The starting design is a 66-residue minibinder that lays two helices against a Crp/Fnr family transcriptional regulator from Pseudonocardiaceae.

Target sequence: MPDHAADRGRAEIRSAGRSVPFHKGDRLITAGTHSDEVLLVEAGLLKALLPGPGVEPLVSLLGPGDLMGEIGVINGRPRSAHVIALGPGRAVHLAGSTFLRLRAQSEDVRALVDQTSLKRQHDADERQLAHMRDVPQRVAAVLLKWVTEQGHRTEAGLRLNGLSQHDLADAVAASEKSVETALGGLRAKGLLRTARMSFTLTDPRALARLLEV

Starting binder sequence: SKEELKKALKAELEHAKEMMEYYEDFIEDIKEEGVEDPESYNKYMKQFNKEKEIYEATAKKLEELE

A model of the two together, with the target as the first chain:
């Protein structure tokens, strides 16, 4: 089972690395630097930002079980993104040389890397398709994706805590005002509830159907 | 050194407390909605209890140094 293999790979990394706490706002990875570490999130939520002139788009949310920094270690290249904590957490830090040795020796660690690579490719493809959507559609799509991936179920719906409307604006490359308007539209349709640092999808299947062409 | 160890233990104590509060917020969100999702609830309760054990162990070590 590919999922079981990747989970065993995570366990190997946890055993070989060192658990390090982080706090809200901590920058765990800085784009453009050369770091010889791979990180595995144990707890918490983080955002990945691409460096850019004037605007740093938010391209990914990372949560428990997510591997980061592996591409730079594998390819010998500088970090491609900033990774910043959205709340407190812990991540396993593993020396790049140890990671490479594990990857060479363990099918389970290779399975984790393959799983990570496939997800990154899928996410990149989705970002390319986002250029065909207007702001309300991009907001809806990003919320559906991230609330599904990183949220938890409540009676009111599927909820994600820790993400701000400013973060969402960065993700969809739009003004906060445009995002506010888009969120208002979703609330009016009964598909979304919002609170401070919180998004609840009251009917994720209905939202998904709305986005289909 | 003993001072470096005390500083590290105090930082770990504060972090474990912060993590407990963080998970407690999620647990209360689930409970306030009137439905306990067993998977999410158990997940966050497990993590809360793990941090509580870290907190208690760290507090004990710090007490032994003081």

The first helix spans two patches on the target. At one, binder His15 lies against target Pro21, His23 and Arg90 and hydrogen-bonds to the backbone of Phe22 and Gly89, while binder Glu18, Met19 and Tyr22 gather around target Pro88. At the other, binder Ile30 touches target His152, and binder Glu33 pairs with target Arg159 and Arg193. From the second helix, Tyr44 meets target His152 and Glu51 pairs with target Arg90. However plausible, all structures and binding effects here are computed, not measured.

## Design 1: Ala16Gln and Tyr22Arg

In the variant with Ala16Gln and Tyr22Arg, the predicted interaction with the target is greatly weakened. Originally, Ala16 grazes target Arg90 and Tyr22 rests on target Pro88. The variant cannot be placed reliably, so it offers no contacts to explain the loss or separate the two replacements. The starting sequence remains the working design.

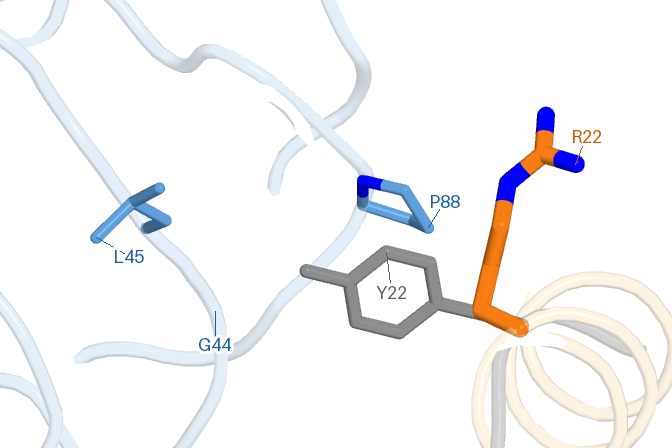
Tyr22Arg overlaid on the earlier pose, with the old side chain gray, the new one orange, and target Gly44, Leu45 and Pro88 blue. The close-ups each come from a single predicted structure, whose polar contacts are dashed; the text counts only contacts that most of the models share.

## Design 2: Tyr23Phe

The complex bearing Tyr23Phe is predicted to be about as tight as before. Without its hydroxyl, the ring goes from brushing target Ala43 to resting against it, apparently for little net gain. Tyr23 stays.

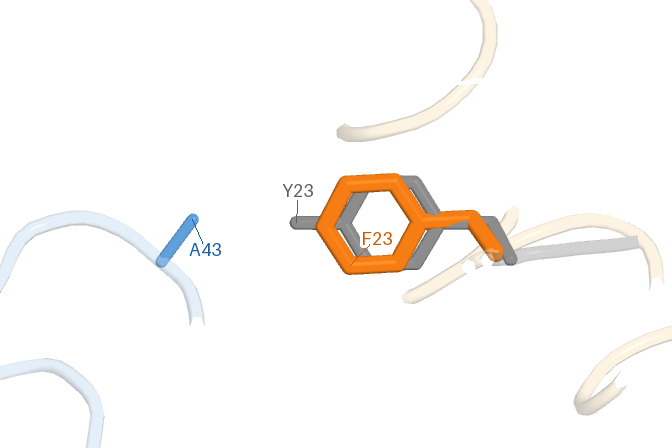
Tyr23Phe beside target Ala43.

## Design 3: Phe26Ile and Glu33Ala

With Phe26Ile and Glu33Ala, modelled binding improves greatly. Position 26 shifts its contact from target Asn161 to His152. Ala33 gives up the salt bridges to target Arg159 and Arg193 and sits against Arg153 and Thr154. Binder Asp29 and Glu32 gain packing against target His152 and Glu155 respectively, while binder Tyr22 and Tyr44 lose their contacts.

Smaller side chains may let the helix settle better against this strand, though neither replacement can be credited alone. Both enter the working design.

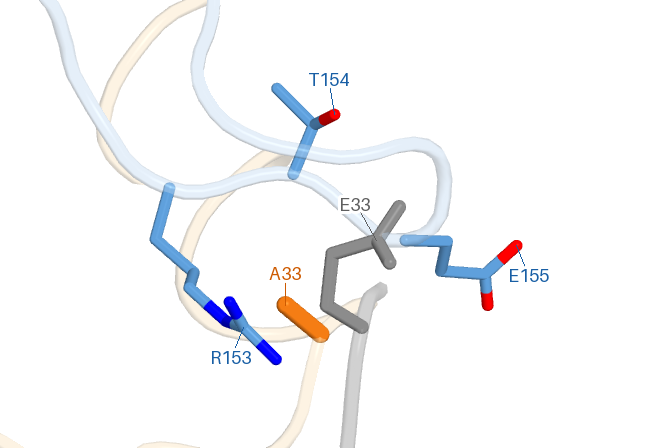
Glu33Ala near target Arg153, Thr154 and Glu155, with the old binder overlaid on the new pose.

## Design 4: Ile54Arg

With Ile54Arg, predicted affinity falls. Isoleucine hardly reaches target Arg90, whereas arginine lies against it, bringing two positive charges together. Repulsion may contribute, as may binder Glu32 leaving target Glu155. The working design is unchanged.

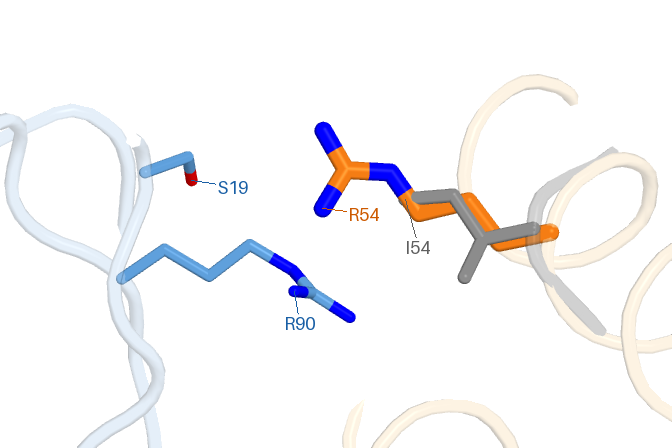
Ile54Arg with target Ser19 and Arg90.

## Design 5: Ala16Leu and Met19Leu

After Ala16Leu and Met19Leu, the complex is expected to form less readily. Leu16, like alanine, only grazes target Arg90. Leu19 adds target Ala43 and Arg90 to methionine's contacts with Pro88 and Gly89, but binder His15 loses its packing against that arginine. This disturbance may outweigh the gains, which include a salt bridge from binder Lys50 to target Glu42. Neither replacement is kept.

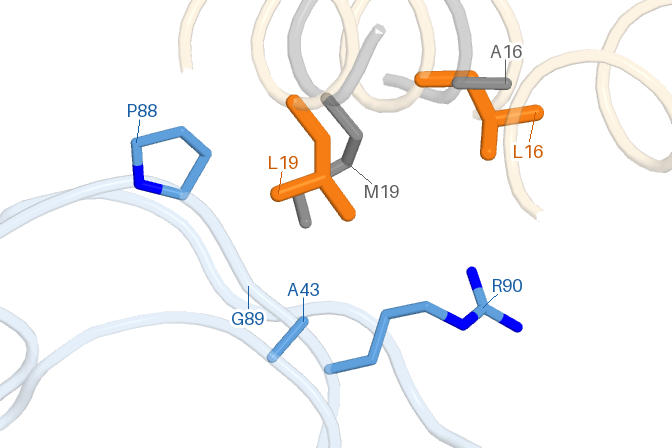
Met19Leu and Ala16Leu with target Ala43, Pro88, Gly89 and Arg90.

## Design 6: Ser40Glu

In the Ser40Glu variant, the computed interaction is strengthened. Serine, on the second helix, makes no lasting contact. Glutamate lies along target Arg153 and hydrogen-bonds to its backbone, while binder Ala33 lets go of that residue. The longer side chain probably gives this helix an extra anchor, and it joins the working design.

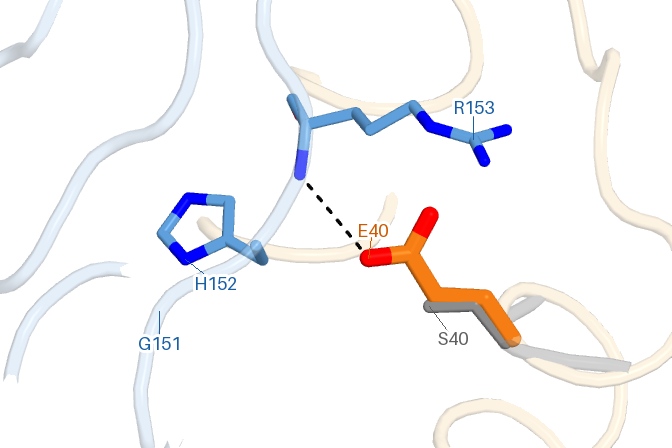
Ser40Glu beside target Gly151, His152 and Arg153.

## Design 7: His15Gln and Asp37Tyr

The modelled complex bearing His15Gln and Asp37Tyr is likely looser than that of the working design. Gln15 keeps both backbone hydrogen bonds and adds one to target His23, but loses the ring's packing against His23 and Arg90. In the binder's loop, Tyr37 trades a salt bridge with target Arg153 for simple packing. Either loss could be responsible, and the pair is dropped.

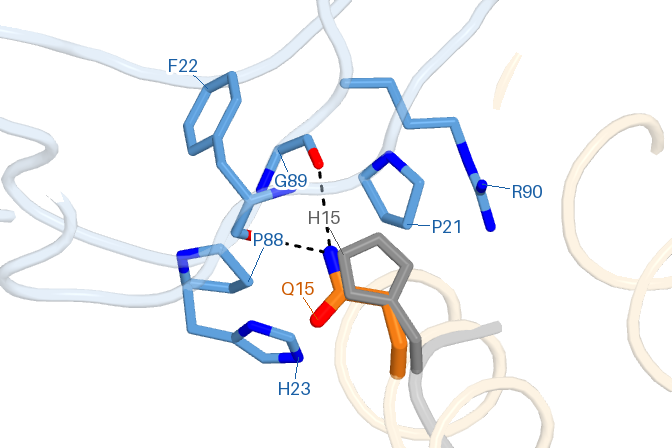
His15Gln among target Pro21, Phe22, His23, Gly89 and Arg90.

## Design 8: Asp29Tyr

With Asp29Tyr, predicted binding suffers badly. Asp29 hydrogen-bonds to target His152, touches Thr154 and forms a salt bridge with Arg159. The variant has no dependable placement, but a bulky, neutral ring presumably cannot replace a short carboxylate in this polar network. Asp29 stays.

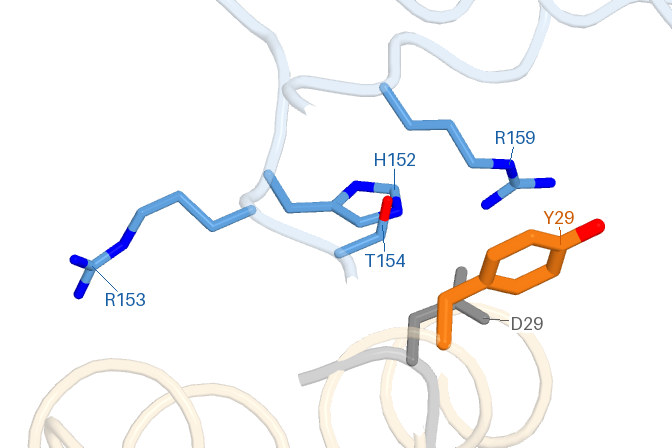
Asp29Tyr with target His152, Arg153, Thr154 and Arg159.

## Design 9: Met19Phe

With Met19Phe, computed affinity falls. The ring keeps target Pro88 and Gly89 and reaches Ala43, and binder Tyr22, Tyr23 and Ile30 all gain contacts. Yet binder His15 again loses its packing against target Arg90, as in the Leu19 design, suggesting that a wider side chain here disturbs its neighbour one turn away. The replacement is set aside.

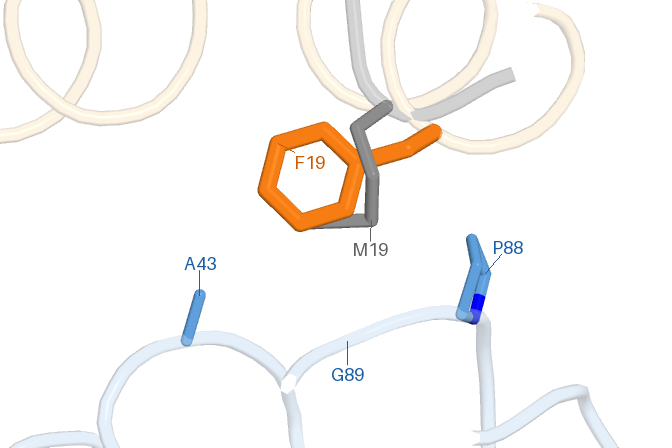
Met19Phe with target Ala43, Pro88 and Gly89.

## Design 10: Met19Val and Ile54Arg

Following Met19Val and Ile54Arg, the complex is predicted to form more readily. Val19 touches only target Pro88, and binder His15 keeps its contacts. Binder Tyr23 gains packing against target Ala43 and a hydrogen bond to the Gly44 backbone, and binder Ile30 meets target His152. Arg54 again sits near target Arg90, but now also forms a salt bridge with Glu42.

Since Ile54Arg alone is unfavorable in an earlier background, compact valine may allow a fit in which the arginine finds a compensating charge. Both replacements enter the working design.

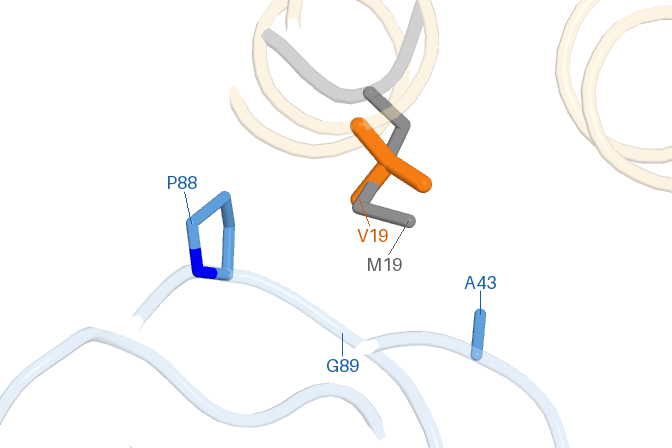
Met19Val with target Ala43, Pro88 and Gly89.

## Design 11: His15Asn and Arg54Tyr

In the variant with His15Asn and Arg54Tyr, the modelled interaction is much weaker. Asn15 holds the backbone of target Phe22 but loses the hydrogen bond to Gly89 and the packing against Arg90. Tyr54 forfeits the salt bridge with target Glu42 and scarcely reaches Arg90. Both replacements may contribute, and neither is kept.

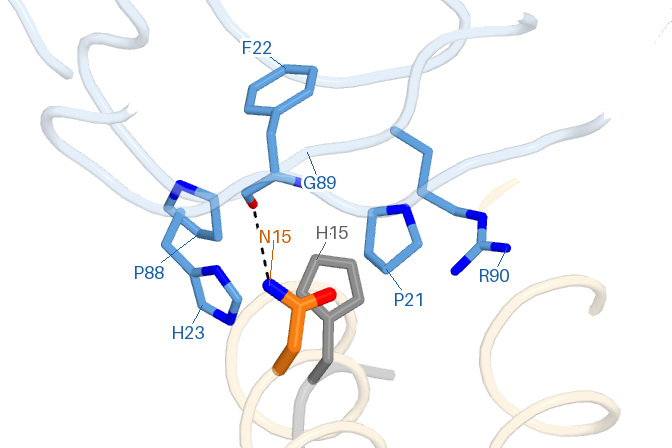
His15Asn among target Pro21, Phe22, His23, Gly89 and Arg90.

## Design 12: His15Asn and Lys50Gln

The complex bearing His15Asn and Lys50Gln is predicted to be far looser than that of the working design. Gln50 removes a positive charge near target Arg14, which in principle should help. However, Asn15 retains only target Pro21 and the Phe22 backbone, and binder Arg54 loses its salt bridge with target Glu42.

Two large losses share asparagine, suggesting that it is too short to bridge this site, although it is never tested alone. The working design stands.

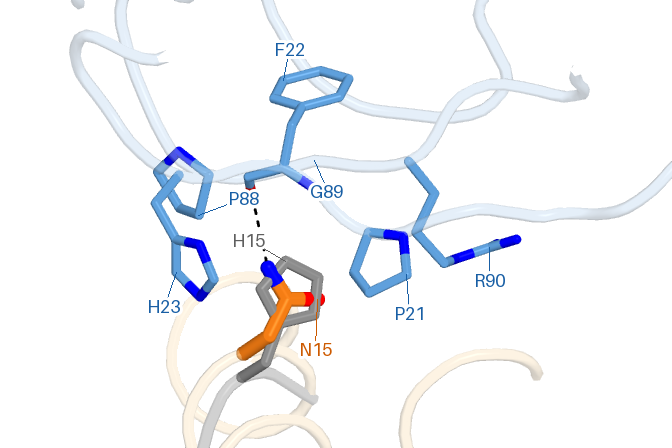
His15Asn with target Pro21, Phe22, His23, Pro88, Gly89 and Arg90.

## Design 13: Glu40Asp

With Glu40Asp, computed binding suffers. Aspartate has the same charge but is one methylene shorter, and it loses glutamate's hold on target His152 and Arg153, including the backbone hydrogen bond. Binder Arg54 also parts from target Glu42. Charge without reach appears insufficient, and Glu40 stays.

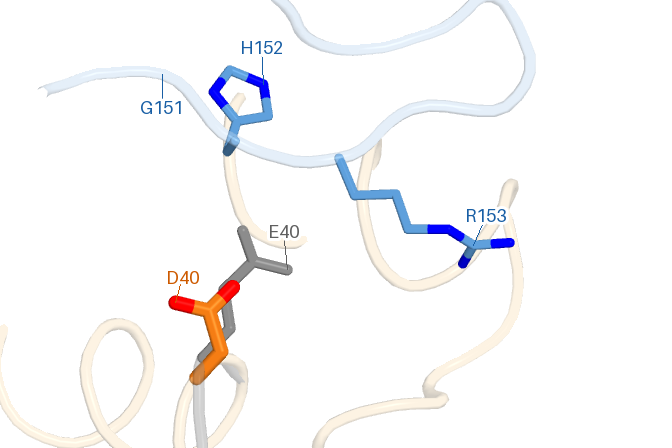
Glu40Asp beside target Gly151, His152 and Arg153.

## Design 14: Tyr44Gln

With Tyr44Gln, predicted affinity stays about where it is. Tyrosine leans on target His152, while glutamine makes no stable contact. The ring may be dispensable because several other binder residues already surround that histidine. The working design keeps Tyr44.

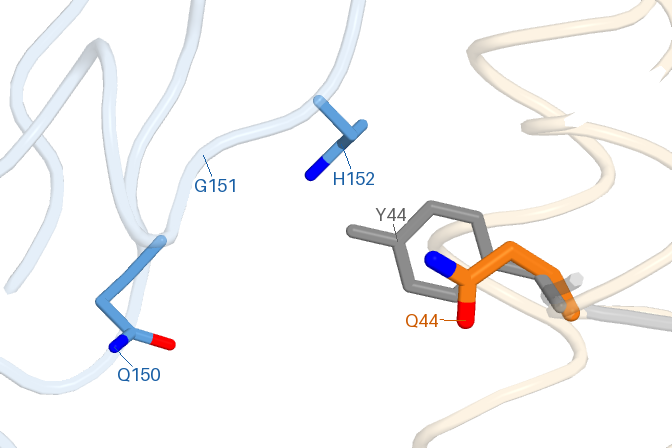
Tyr44Gln near target Gln150, Gly151 and His152.

## Design 15: Val19Thr and Tyr44Leu

After Val19Thr and Tyr44Leu, the complex is expected to form far less readily. Thr19 swaps a methyl for a hydroxyl and only skims target Pro88 and Gly89, while Leu44 does not hold target His152. Binder Tyr23 and Glu40 lose their hydrogen bonds to the target backbone, although the backbone of binder Ala33 and Gly34 gains bonds to target Arg153.

The tolerance for Gln44 casts suspicion on threonine's polarity, but leucine could be disruptive in its own way. Neither replacement is kept.

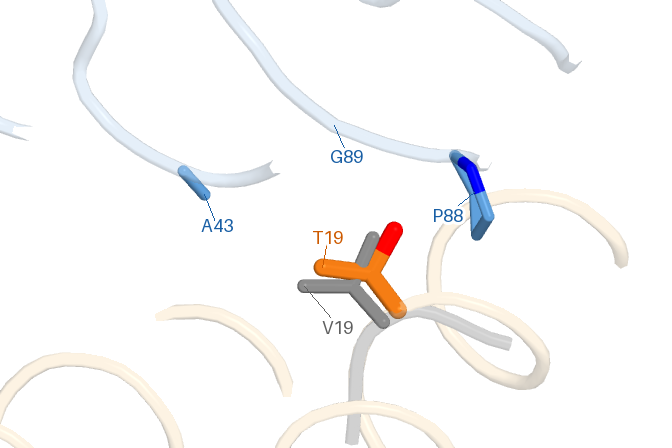
Val19Thr with target Ala43, Pro88 and Gly89.

## What the target wants

The best design overall is design 10, which carries Met19Val, Phe26Ile, Glu33Ala, Ser40Glu and Ile54Arg. Its interface is modelled with confidence, and its predicted binding is far better than that of the start.

Final binder sequence: SKEELKKALKAELEHAKEVMEYYEDIIEDIKEAGVEDPEEYNKYMKQFNKEKERYEATAKKLEELE

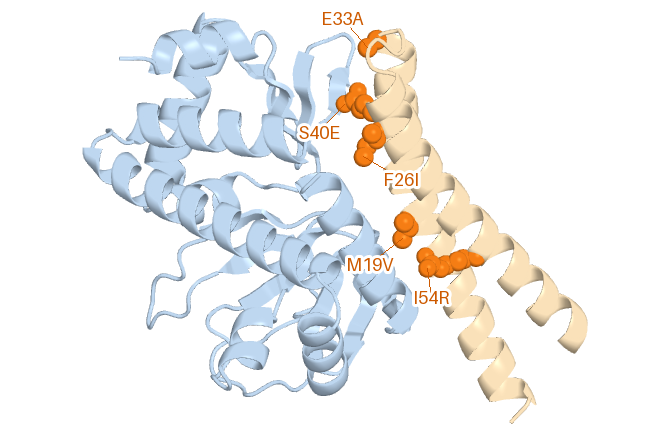
The final complex, with the target pale blue, the binder pale orange, and side chains that differ from the start as orange spheres.

The predictions favor a binder anchored at both patches. Near target Pro88, they favor histidine at binder position 15, joining ring packing with hydrogen bonds to the backbone of target Phe22 and Gly89. Beside it they favor a compact, nonpolar Val19, at least together with an Arg54 that can reach target Glu42.

Around target His152, they favor acidic side chains that reach their partners: binder Asp29 for target His152 and Arg159, and binder Glu40 for the backbone of target Arg153. The smaller Ile26 and Ala33 are preferred as a pair, while binder position 23 tolerates phenylalanine and position 44 glutamine.

The predictions argue against giving the binder tyrosine at 29, a shorter side chain at 40, phenylalanine at 19, or an unpaired positive charge beside target Arg90. Glutamine or asparagine at 15, leucine or threonine at 19, and Gln16 with Arg22 also look unfavorable, though only in combined replacements. Extra contacts are best avoided when they come at the expense of binder His15.